User: A single arginine on a target helix meets a leucine, an aspartate and the backbone of the starting binder all at once. The target is the trigger factor C-terminal domain-containing protein of Carboxydothermus pertinax, and the binder is a 65-residue miniprotein.

Target: MTLREFELFKRSYALDDRTVTPEEVLEELKRRTVLKEEAEKRKITVSDEEVEKAIQDYKEGMENLKKTNPAEYSEFLSYLKGLNMTEEQYWKSKEVFEIYRKALVTGTVRKAILKELSEKYNLTGNELQKKYRDYIEEEKAKLKVKILRPELIGIKNSTDS

Starting binder: MSFEDFVARRARPYLEARFGPEKIEAIYRDDGGEPSDEAVELALDYATPILLPGLDDAPFDVRRR

Structure prediction before any mutation:
């Protein structure tokens, strides 16, 4: 990853004038990795038809946002500008289609894990949500992490082996 | 503001599009100011791939083994 590529990477996370730190990116990447592994173990997939339906729902939601919350719609346009895309390109792009598929998969995995934990421990409400968070954190702690380009992100490699 | 709170706030329009604004309003409890733990977890699981699409290009190698 070049310095230019890393600068573009950081812009993709500059939401509402807050940039995310490399440490925050790592924690989220760990979560994403856990949920991807859970989806694979459970054979959870999402069909193209489901992704198409979801994209239409999200597109309609953003169109309604023009009327109900113009400031949030402006944030969406700023996000698209960071991706160098028009709104039409965004909703039709193959890259976005696969992004939304990932979101549907992780959401489905969440439901499956919550159901399993609820049944196993007879939990609901806040206690169930806490159990879910603890489960995800336990699974994150089992992952191995290597910082590939520490000079680009200002983080020194951990000495964990 | 913590990362999780920040993400929860940015995720809300996407969650409303998926689940409907009334359900999300109940979960977020906007009138109290802070996103609930449930709102944070929903935002992380249902919206973060949309909000943070370049995360897979980050210079980390993350694996179980």
């Amino acid at each position: 990853m070049t310095l230019r590529e890393f600068e573009l990477f950081k812009r993709s996370y500059a939401l509402d004038d807050r940039t995310v730190t490399p440490e925050e990116v790592l924690e989220e990447l760990k979560r994403r990795t856990v949920l991807k592994e859970e989806a694979e173990k459970r054979k959870i997939t999402v069909s193209d038809e489901e992704v198409e339906k979801a994209i239409q729902d999200y597109k309609e939601g953003m169109e309604n946002l023009k009327k109900t919350n113009p400031a949030e719609y402006s944030e969406f346009l700023s996000y698209l500008k960071g991706l160098n895309m028009t709104e039409e390109q965004y909703w039709k792009s193959k890259e976005v289609f696969e992004i939304y598929r990932k979101a549907l998969v992780t959401g489905t995995v969440r439901k499956a894990i919550l159901k399993e934990l609820s049944e196993k421990y007879n939990l609901t409400g806040n206690e169930l949500q806490k159990k879910y968070r603890d489960y995800i954190e336990e699974e994150k702690a089992k992952l191995k992490v290597k910082i590939l380009r520490p000079e680009l992100i200002g983080i020194k490699n951990s000495t964990d082996s | 503001m913590s990362f999780e709170d920040f993400v929860a706030r940015r995720a809300r329009p996407y969650l409303e599009a998926r689940f409907g604004p009334e359900k999300i309003e109940a979960i977020y409890r906007d009138d109290g100011g802070e996103p609930s733990d449930e709102a944070v977890e929903l935002a992380l699981d249902y919206a973060t791939p949309i909000l943070l699409p370049g995360l897979d290009d980050a210079p980390f190698d993350v694996r179980r083994r």

What surrounds that arginine?

Advisor: It is the target's R32, on a helix that also presents E28, L29 and R31. The binder meets the site with helices and a short C-terminal strand. All structures and changes in binding here are computed, not measured. Each step is compared with the working design, the best so far. Mutated residues are the binder's, and their partners are the target's.

User: The first step combines P49->I, D57->W and V62->Y. P49 touches K102 and A103, D57 touches M1, and V62 sits among L29, K30, T33 and L143. What happens?

Advisor: The combination ranks worse, and the binder shifts position. I49 reaches Y58, Y100 and A103, but W57 finds no lasting partner and Y62 only grazes L26 and L29. Tyrosine may be too large for the valine's niche.

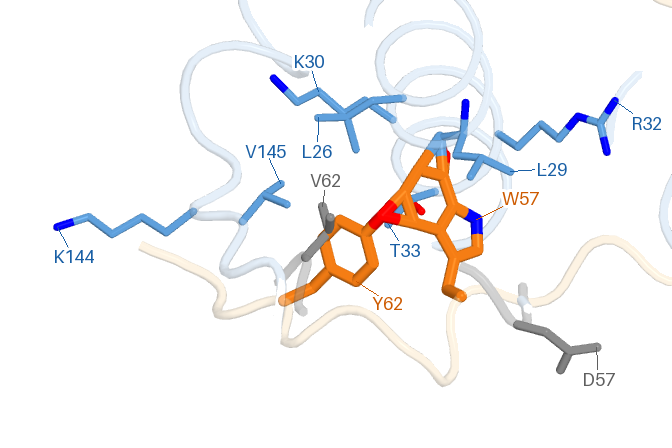
V62->Y and D57->W near target L26, L29, K30 and T33, with old side chains gray, new ones orange and target residues blue. These views use one predicted model apiece and draw its polar contacts as dashes; the text goes by what most predictions agree on, which may be fewer bonds.

User: What about F6->R, Y46->A and R64->L? F6 rests on L15 and R18, Y46 on G107 and R110, and R64 forms salt bridges with E37 and E139.

Advisor: This is computed to be unfavorable. R6 pairs with E24 but approaches the positive R18, A46 leaves G107 and R110, and L64 cannot form salt bridges. Any of these could contribute.

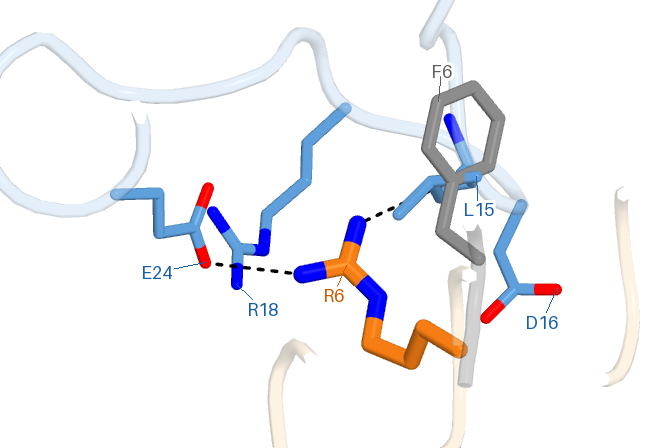
F6->R beside target L15, R18 and E24.

User: F3 lies against V20, E24 and E28. How does F3->Y fare alone?

Advisor: It ranks worse. Y3 hydrogen-bonds to E28, while the binder's D45 loses hydrogen bonds to T106 and Y132. The local contacts don't explain the result.

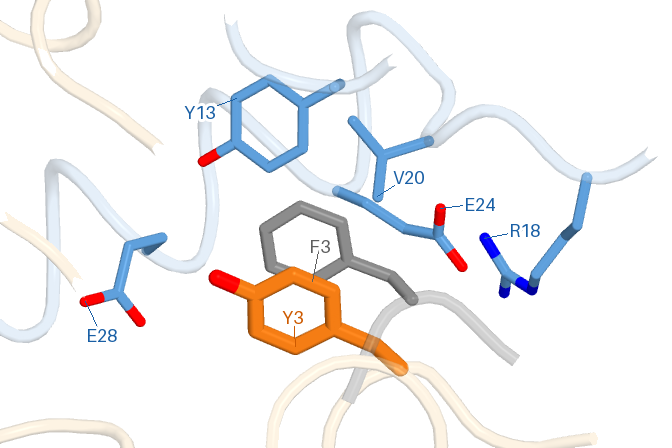
F3->Y among target Y13, V20, E24 and E28.

User: And F3->Y with Y14->F and T48->S? Y14 touches Y58 and M62, and T48 touches E28.

Advisor: Together they rank better and enter the working design. F14 settles against M62, F76 and Y79, a patch that plausibly suits a nonpolar ring. S48 hydrogen-bonds to E28 and R32, and Y3 to E28. Since Y3 alone is unfavorable, the gain probably involves one or both of the others.

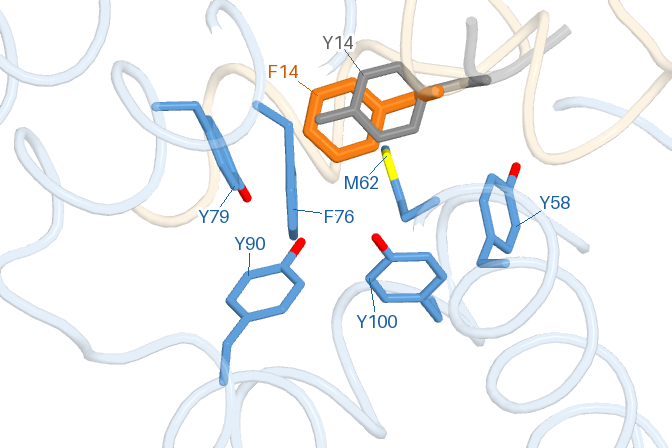
Y14->F near target Y58, M62, F76 and Y79.

User: Next come E16->Y, I50->H and L52->E. E16 touches L65 and hydrogen-bonds to N69, I50 nestles among Y79, I99, Y100 and A103, and L52 meets F9, Y13, E28 and R32.

Advisor: The prediction is unfavorable. Y16 gives up the N69 bond, H50 loses A103, and E52 only brushes F9 and R32. Polar side chains at 50 and 52 likely suit these largely hydrophobic surroundings poorly.

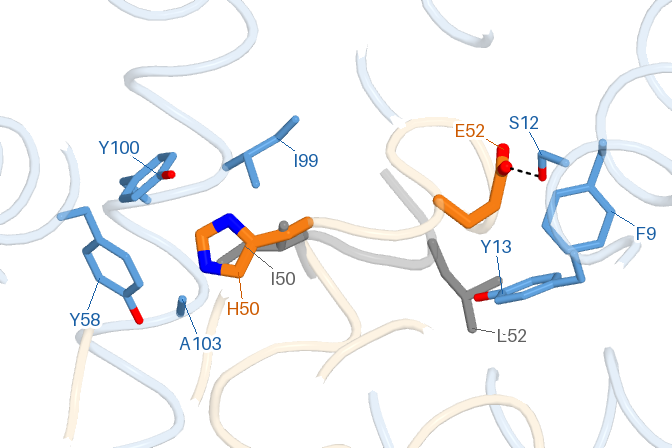
I50->H and L52->E near target F9, Y13, I99 and Y100.

User: How about Y3->N, L44->Y and R63->E? Y3 touches V20 and E24 and bonds to E28, L44 leans on R31, and R63 pairs its backbone with K144.

Advisor: That set ranks worse. N3 trades V20 and E28 for hydrogen bonds to Y13 and R18, Y44 adds E28, and E63 keeps the backbone pairing. Losing the ring at 3 is one possible cause.

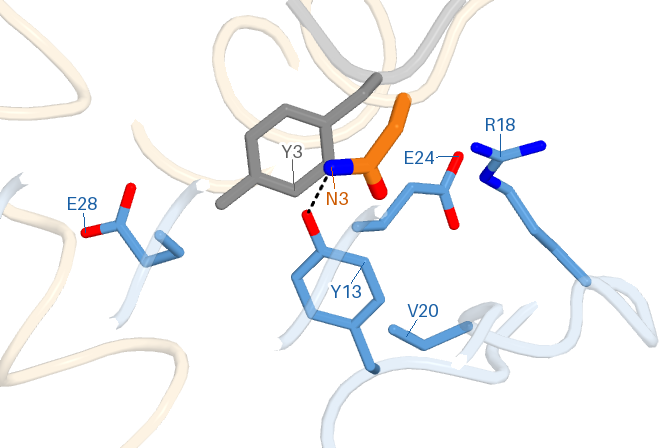
Y3->N near target Y13, R18, V20 and E28.

User: What does R63->T do alone, given that backbone bond to K144?

Advisor: The ranking is essentially unchanged, so R63 stays. Threonine makes the same bond, which needs no particular side chain.

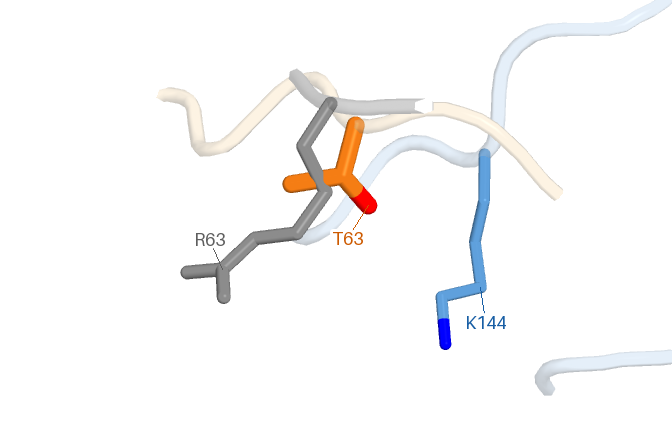
R63->T beside target K144.

User: Then P13->R, L44->R and V62->I? P13 touches E72 and E75, L44 touches R31, and V62 occupies its niche by L29 and L143.

Advisor: They are computed to be unfavorable, although R13 pairs with E72 and I62 additionally reaches L26 and V145. R44 pairs with E28 but sits near R31 and K140, so repulsion may offset the new contacts.

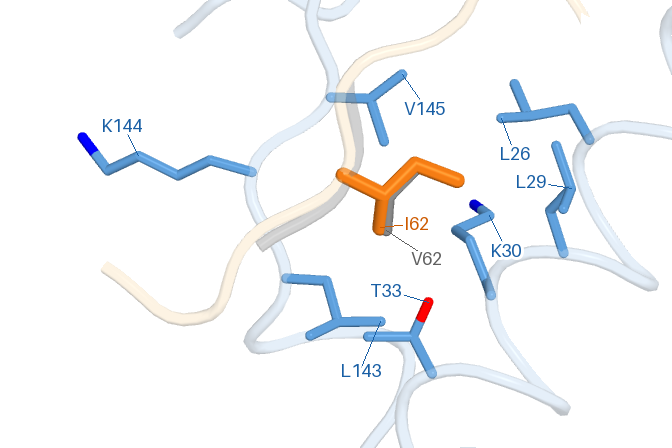
V62->I among target L26, L29, T33, L143 and V145.

User: F60 lies among P22, L26, L29, I147 and I153. What comes of F60->M?

Advisor: It ranks about level and is not kept. M60 exchanges P22 for V25 and retains the rest, suggesting that a flexible hydrophobic chain can fill this pocket too.

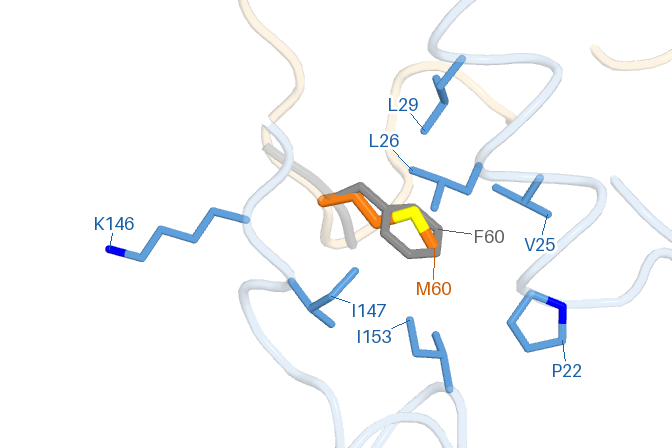
F60->M among target P22, V25, L26, L29 and I147.

User: Consider Y3->F, D61->E and R63->E. Y3 bonds to E28, while D61 and R63 pair their backbones with K146 and K144.

Advisor: No real change is predicted, and the working design stands. F3 lacks the E28 bond but still covers V20 and E24. Both glutamates preserve the strand pairing, which appears to matter more than these side chains.

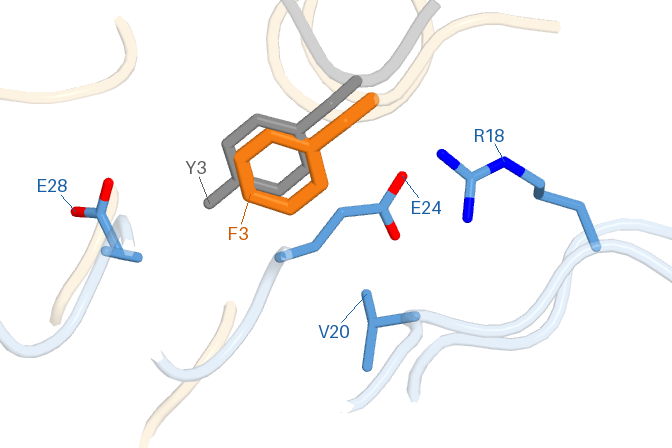
Y3->F near target V20, E24 and E28.

User: The binder's R18 rests against Y58. What about R18->E?

Advisor: The reversal ranks worse. E18 leaves Y58 and scarcely reaches A54 and L104. Arginine's long, flat-tipped side chain probably suits an aromatic neighbor better than a carboxylate does.

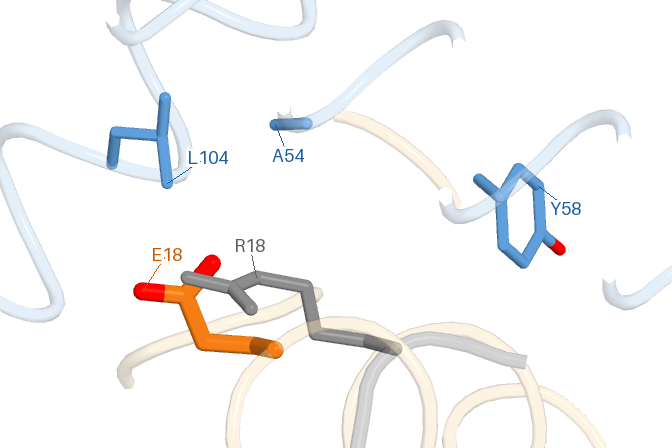
R18->E near target A54, Y58 and L104.

User: And P13->L, P53->V and D56->A? P13 touches E72 and E75, P53 touches I99, and D56 forms a salt bridge with K102.

Advisor: This step is computed to be unfavorable. L13 adds M62, L65 and F76, and V53 adds L83, but A56 only grazes L29. The lost salt bridge, or the loss of proline rigidity, may outweigh the extra packing.

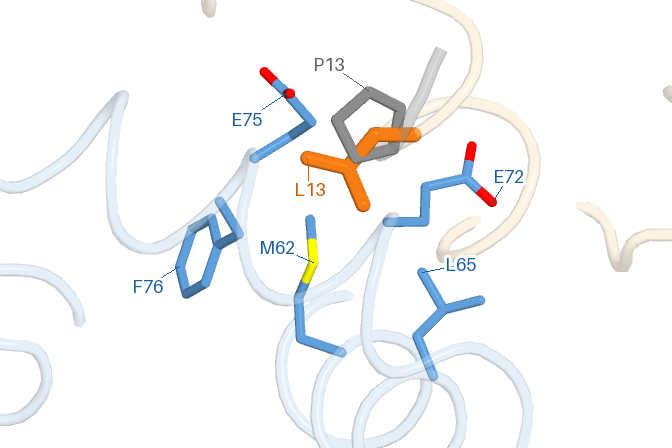
P13->L near target M62, L65, E72 and F76.

User: R10 touches L15 and pairs with E75. How does R10->M compare?

Advisor: It ranks much the same, and R10 remains. M10 makes only glancing contact with D16 and E75, so the salt bridge seems to contribute little.

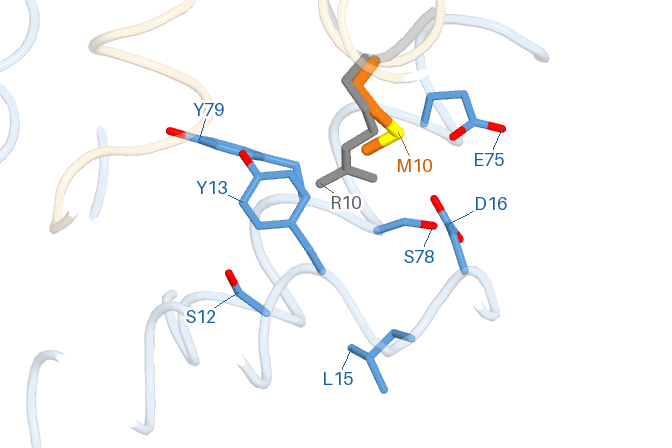
R10->M near target L15, D16 and E75.

User: What about R63->K, at the backbone pairing with K144?

Advisor: The computed effect is neutral, and arginine stays. Lysine keeps the pairing, just as threonine and glutamate do.

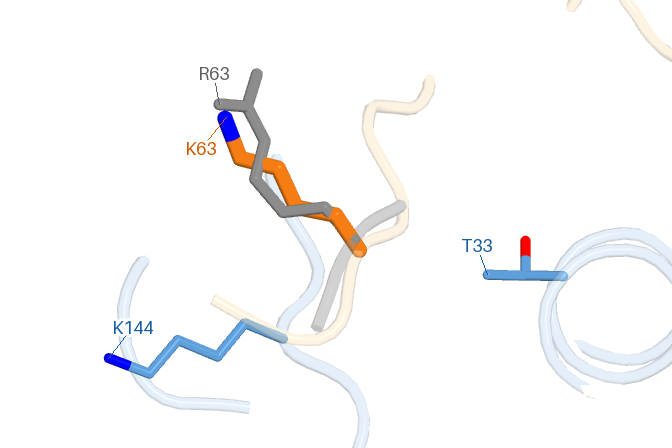
R63->K near target T33 and K144.

User: Now S2->Q, D37->R and D45->N. S2 brushes R18, D37 pairs with R133, and D45 pairs with R31 and R110 and hydrogen-bonds to Y132.

Advisor: The ranking holds about steady, so none is adopted. Q2 still brushes R18, R37 faces a like charge in R133, and N45 keeps Y132 but loses its salt bridges. The contacts don't explain why this costs so little.

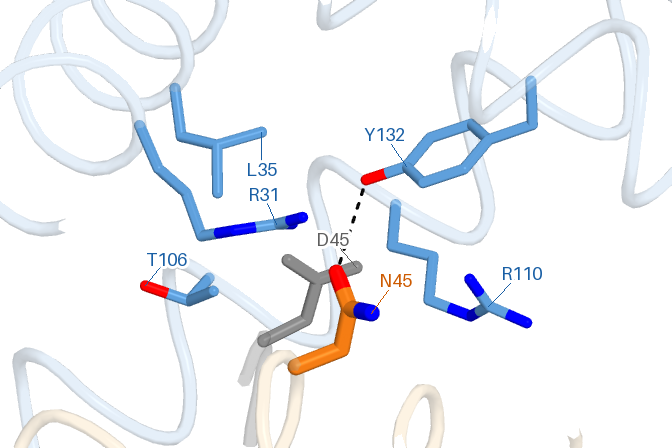
D45->N among target R31, R110 and Y132.

User: What does F60->Y do in the pocket lined by P22, L26, L29, I147 and I153?

Advisor: It is computed to be favorable and joins the working design. Y60 keeps the leucines and isoleucines, adds V25, and hydrogen-bonds to the backbone of P22. The hydroxyl likely supplies a polar anchor that phenylalanine and methionine lack.

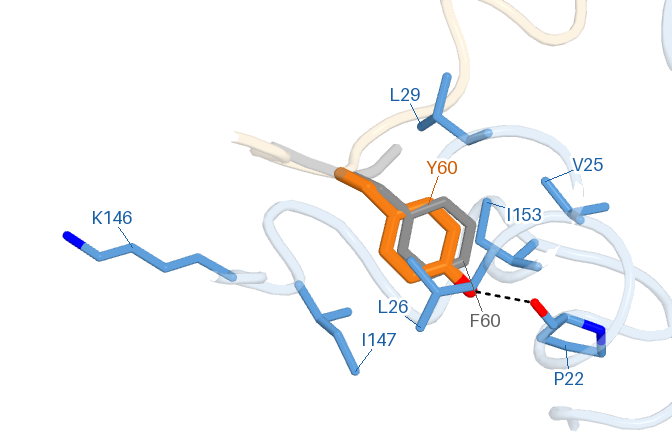
F60->Y among target P22, V25, L26, L29 and I147.

User: Take Y3->F, L55->Y and Y60->F together. The tyrosines bond to E28 and P22, and L55 touches V25, E28, L29 and R32.

Advisor: They rank about even and are not carried forward. Both hydroxyl bonds disappear, and Y55 touches only V25 and E28. Given the gain from Y60 alone, another mutation may compensate, but the contacts don't show how.

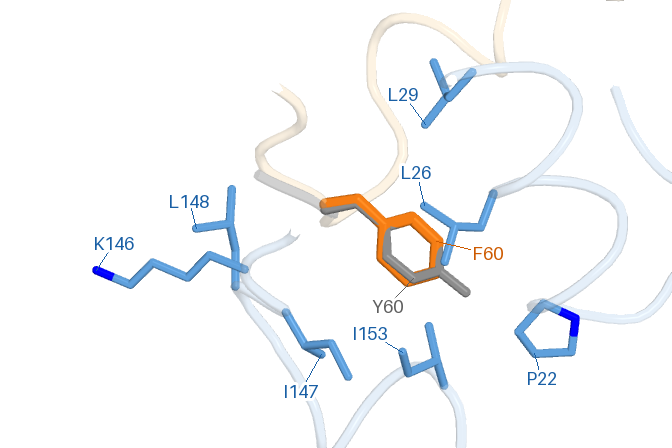
Y60->F among target P22, L26, L29 and I147.

User: How about R9->Q, D56->Y and A58->T? R9 grazes E72, D56 pairs with R32 and K102, and A58 grazes V25.

Advisor: The trio ranks worse. Q9 has no stable partner, T58 rests on V25, and Y56 touches R32 and K102 without neutralizing them. As with alanine, removing the acid at 56 is a plausible cause, though neither mutation is tested alone.

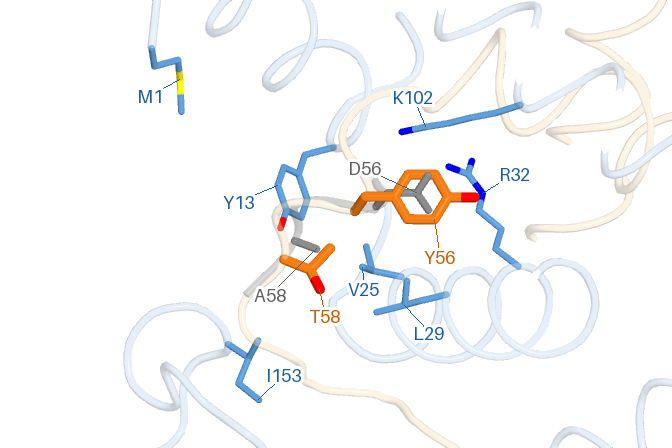
D56->Y and A58->T near target V25, R32 and K102.

User: And D5->R, R9->E and Y46->E? D5 has no lasting contact, R9 grazes E72, and Y46 lies on G107 and R110, bonding to the G107 backbone.

Advisor: The prediction is favorable, and all three are kept. R5 and E9 have no steady target partner. E46 loses the hydrogen bond but, unlike alanine, stays against G107 and R110. Its charge may suit this basic region, though no salt bridge appears and the credit cannot be assigned.

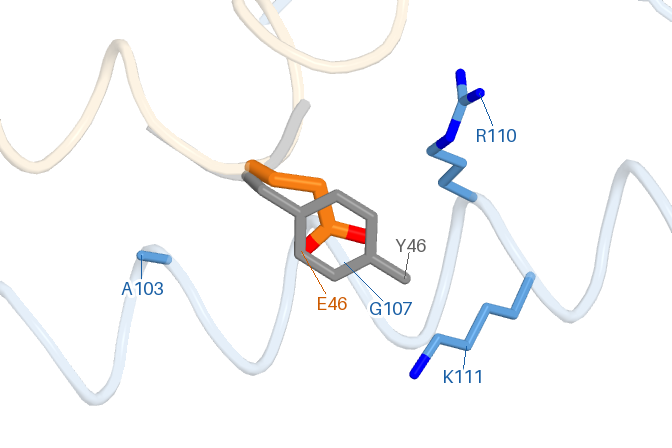
Y46->E near target G107, R110 and K111.

User: Which design is best overall?

Advisor: The one carrying F3->Y, D5->R, R9->E, Y14->F, Y46->E, T48->S and F60->Y. It ranks far better than the start in predicted binding, and its interface is modelled with confidence.

Final binder: MSYERFVAERARPFLEARFGPEKIEAIYRDDGGEPSDEAVELALDEASPILLPGLDDAPYDVRRR

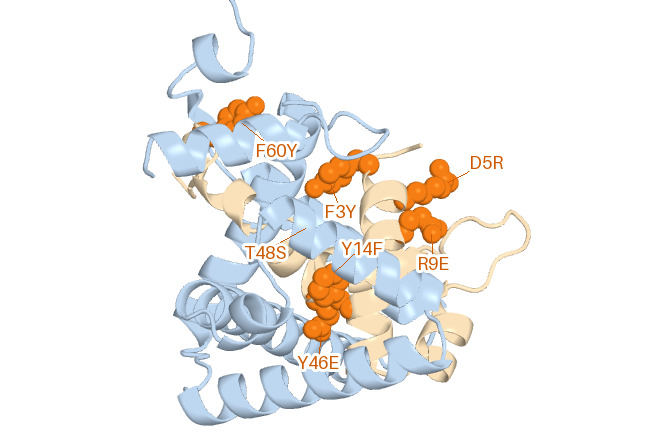
The final complex, with the target pale blue, the binder pale orange and side chains that differ from the start as orange spheres.

User: What does this target want from a binder?

Advisor: The predictions favor a strand paired with the target's K144, K146 and L148. On that strand, binder position 60 does best with tyrosine, which fills the L26, L29 and I147 pocket and bonds to P22. This is the only gain traced to a single mutation. Valine suits 62, while 63 tolerates varied side chains.

Around the target's R32, the favored design has serine at 48, leucines at 52 and 55, and aspartate at 56. It sets F14 against the target's M62, F76 and Y79, I50 against I99 and Y100, and its own R18 against Y58. It also keeps a ring at 3 and places glutamate at 46, beside the target's R110. The salt bridges from binder positions 10, 37 and 45 look more dispensable.

The clearest thing to avoid is glutamate at 18. With less certainty, since these changes come in combinations, the predictions also disfavor a bulky ring at 62, polar residues at 50 and 52, a positive charge at 44 next to the target's R31, and removing the acid at 56.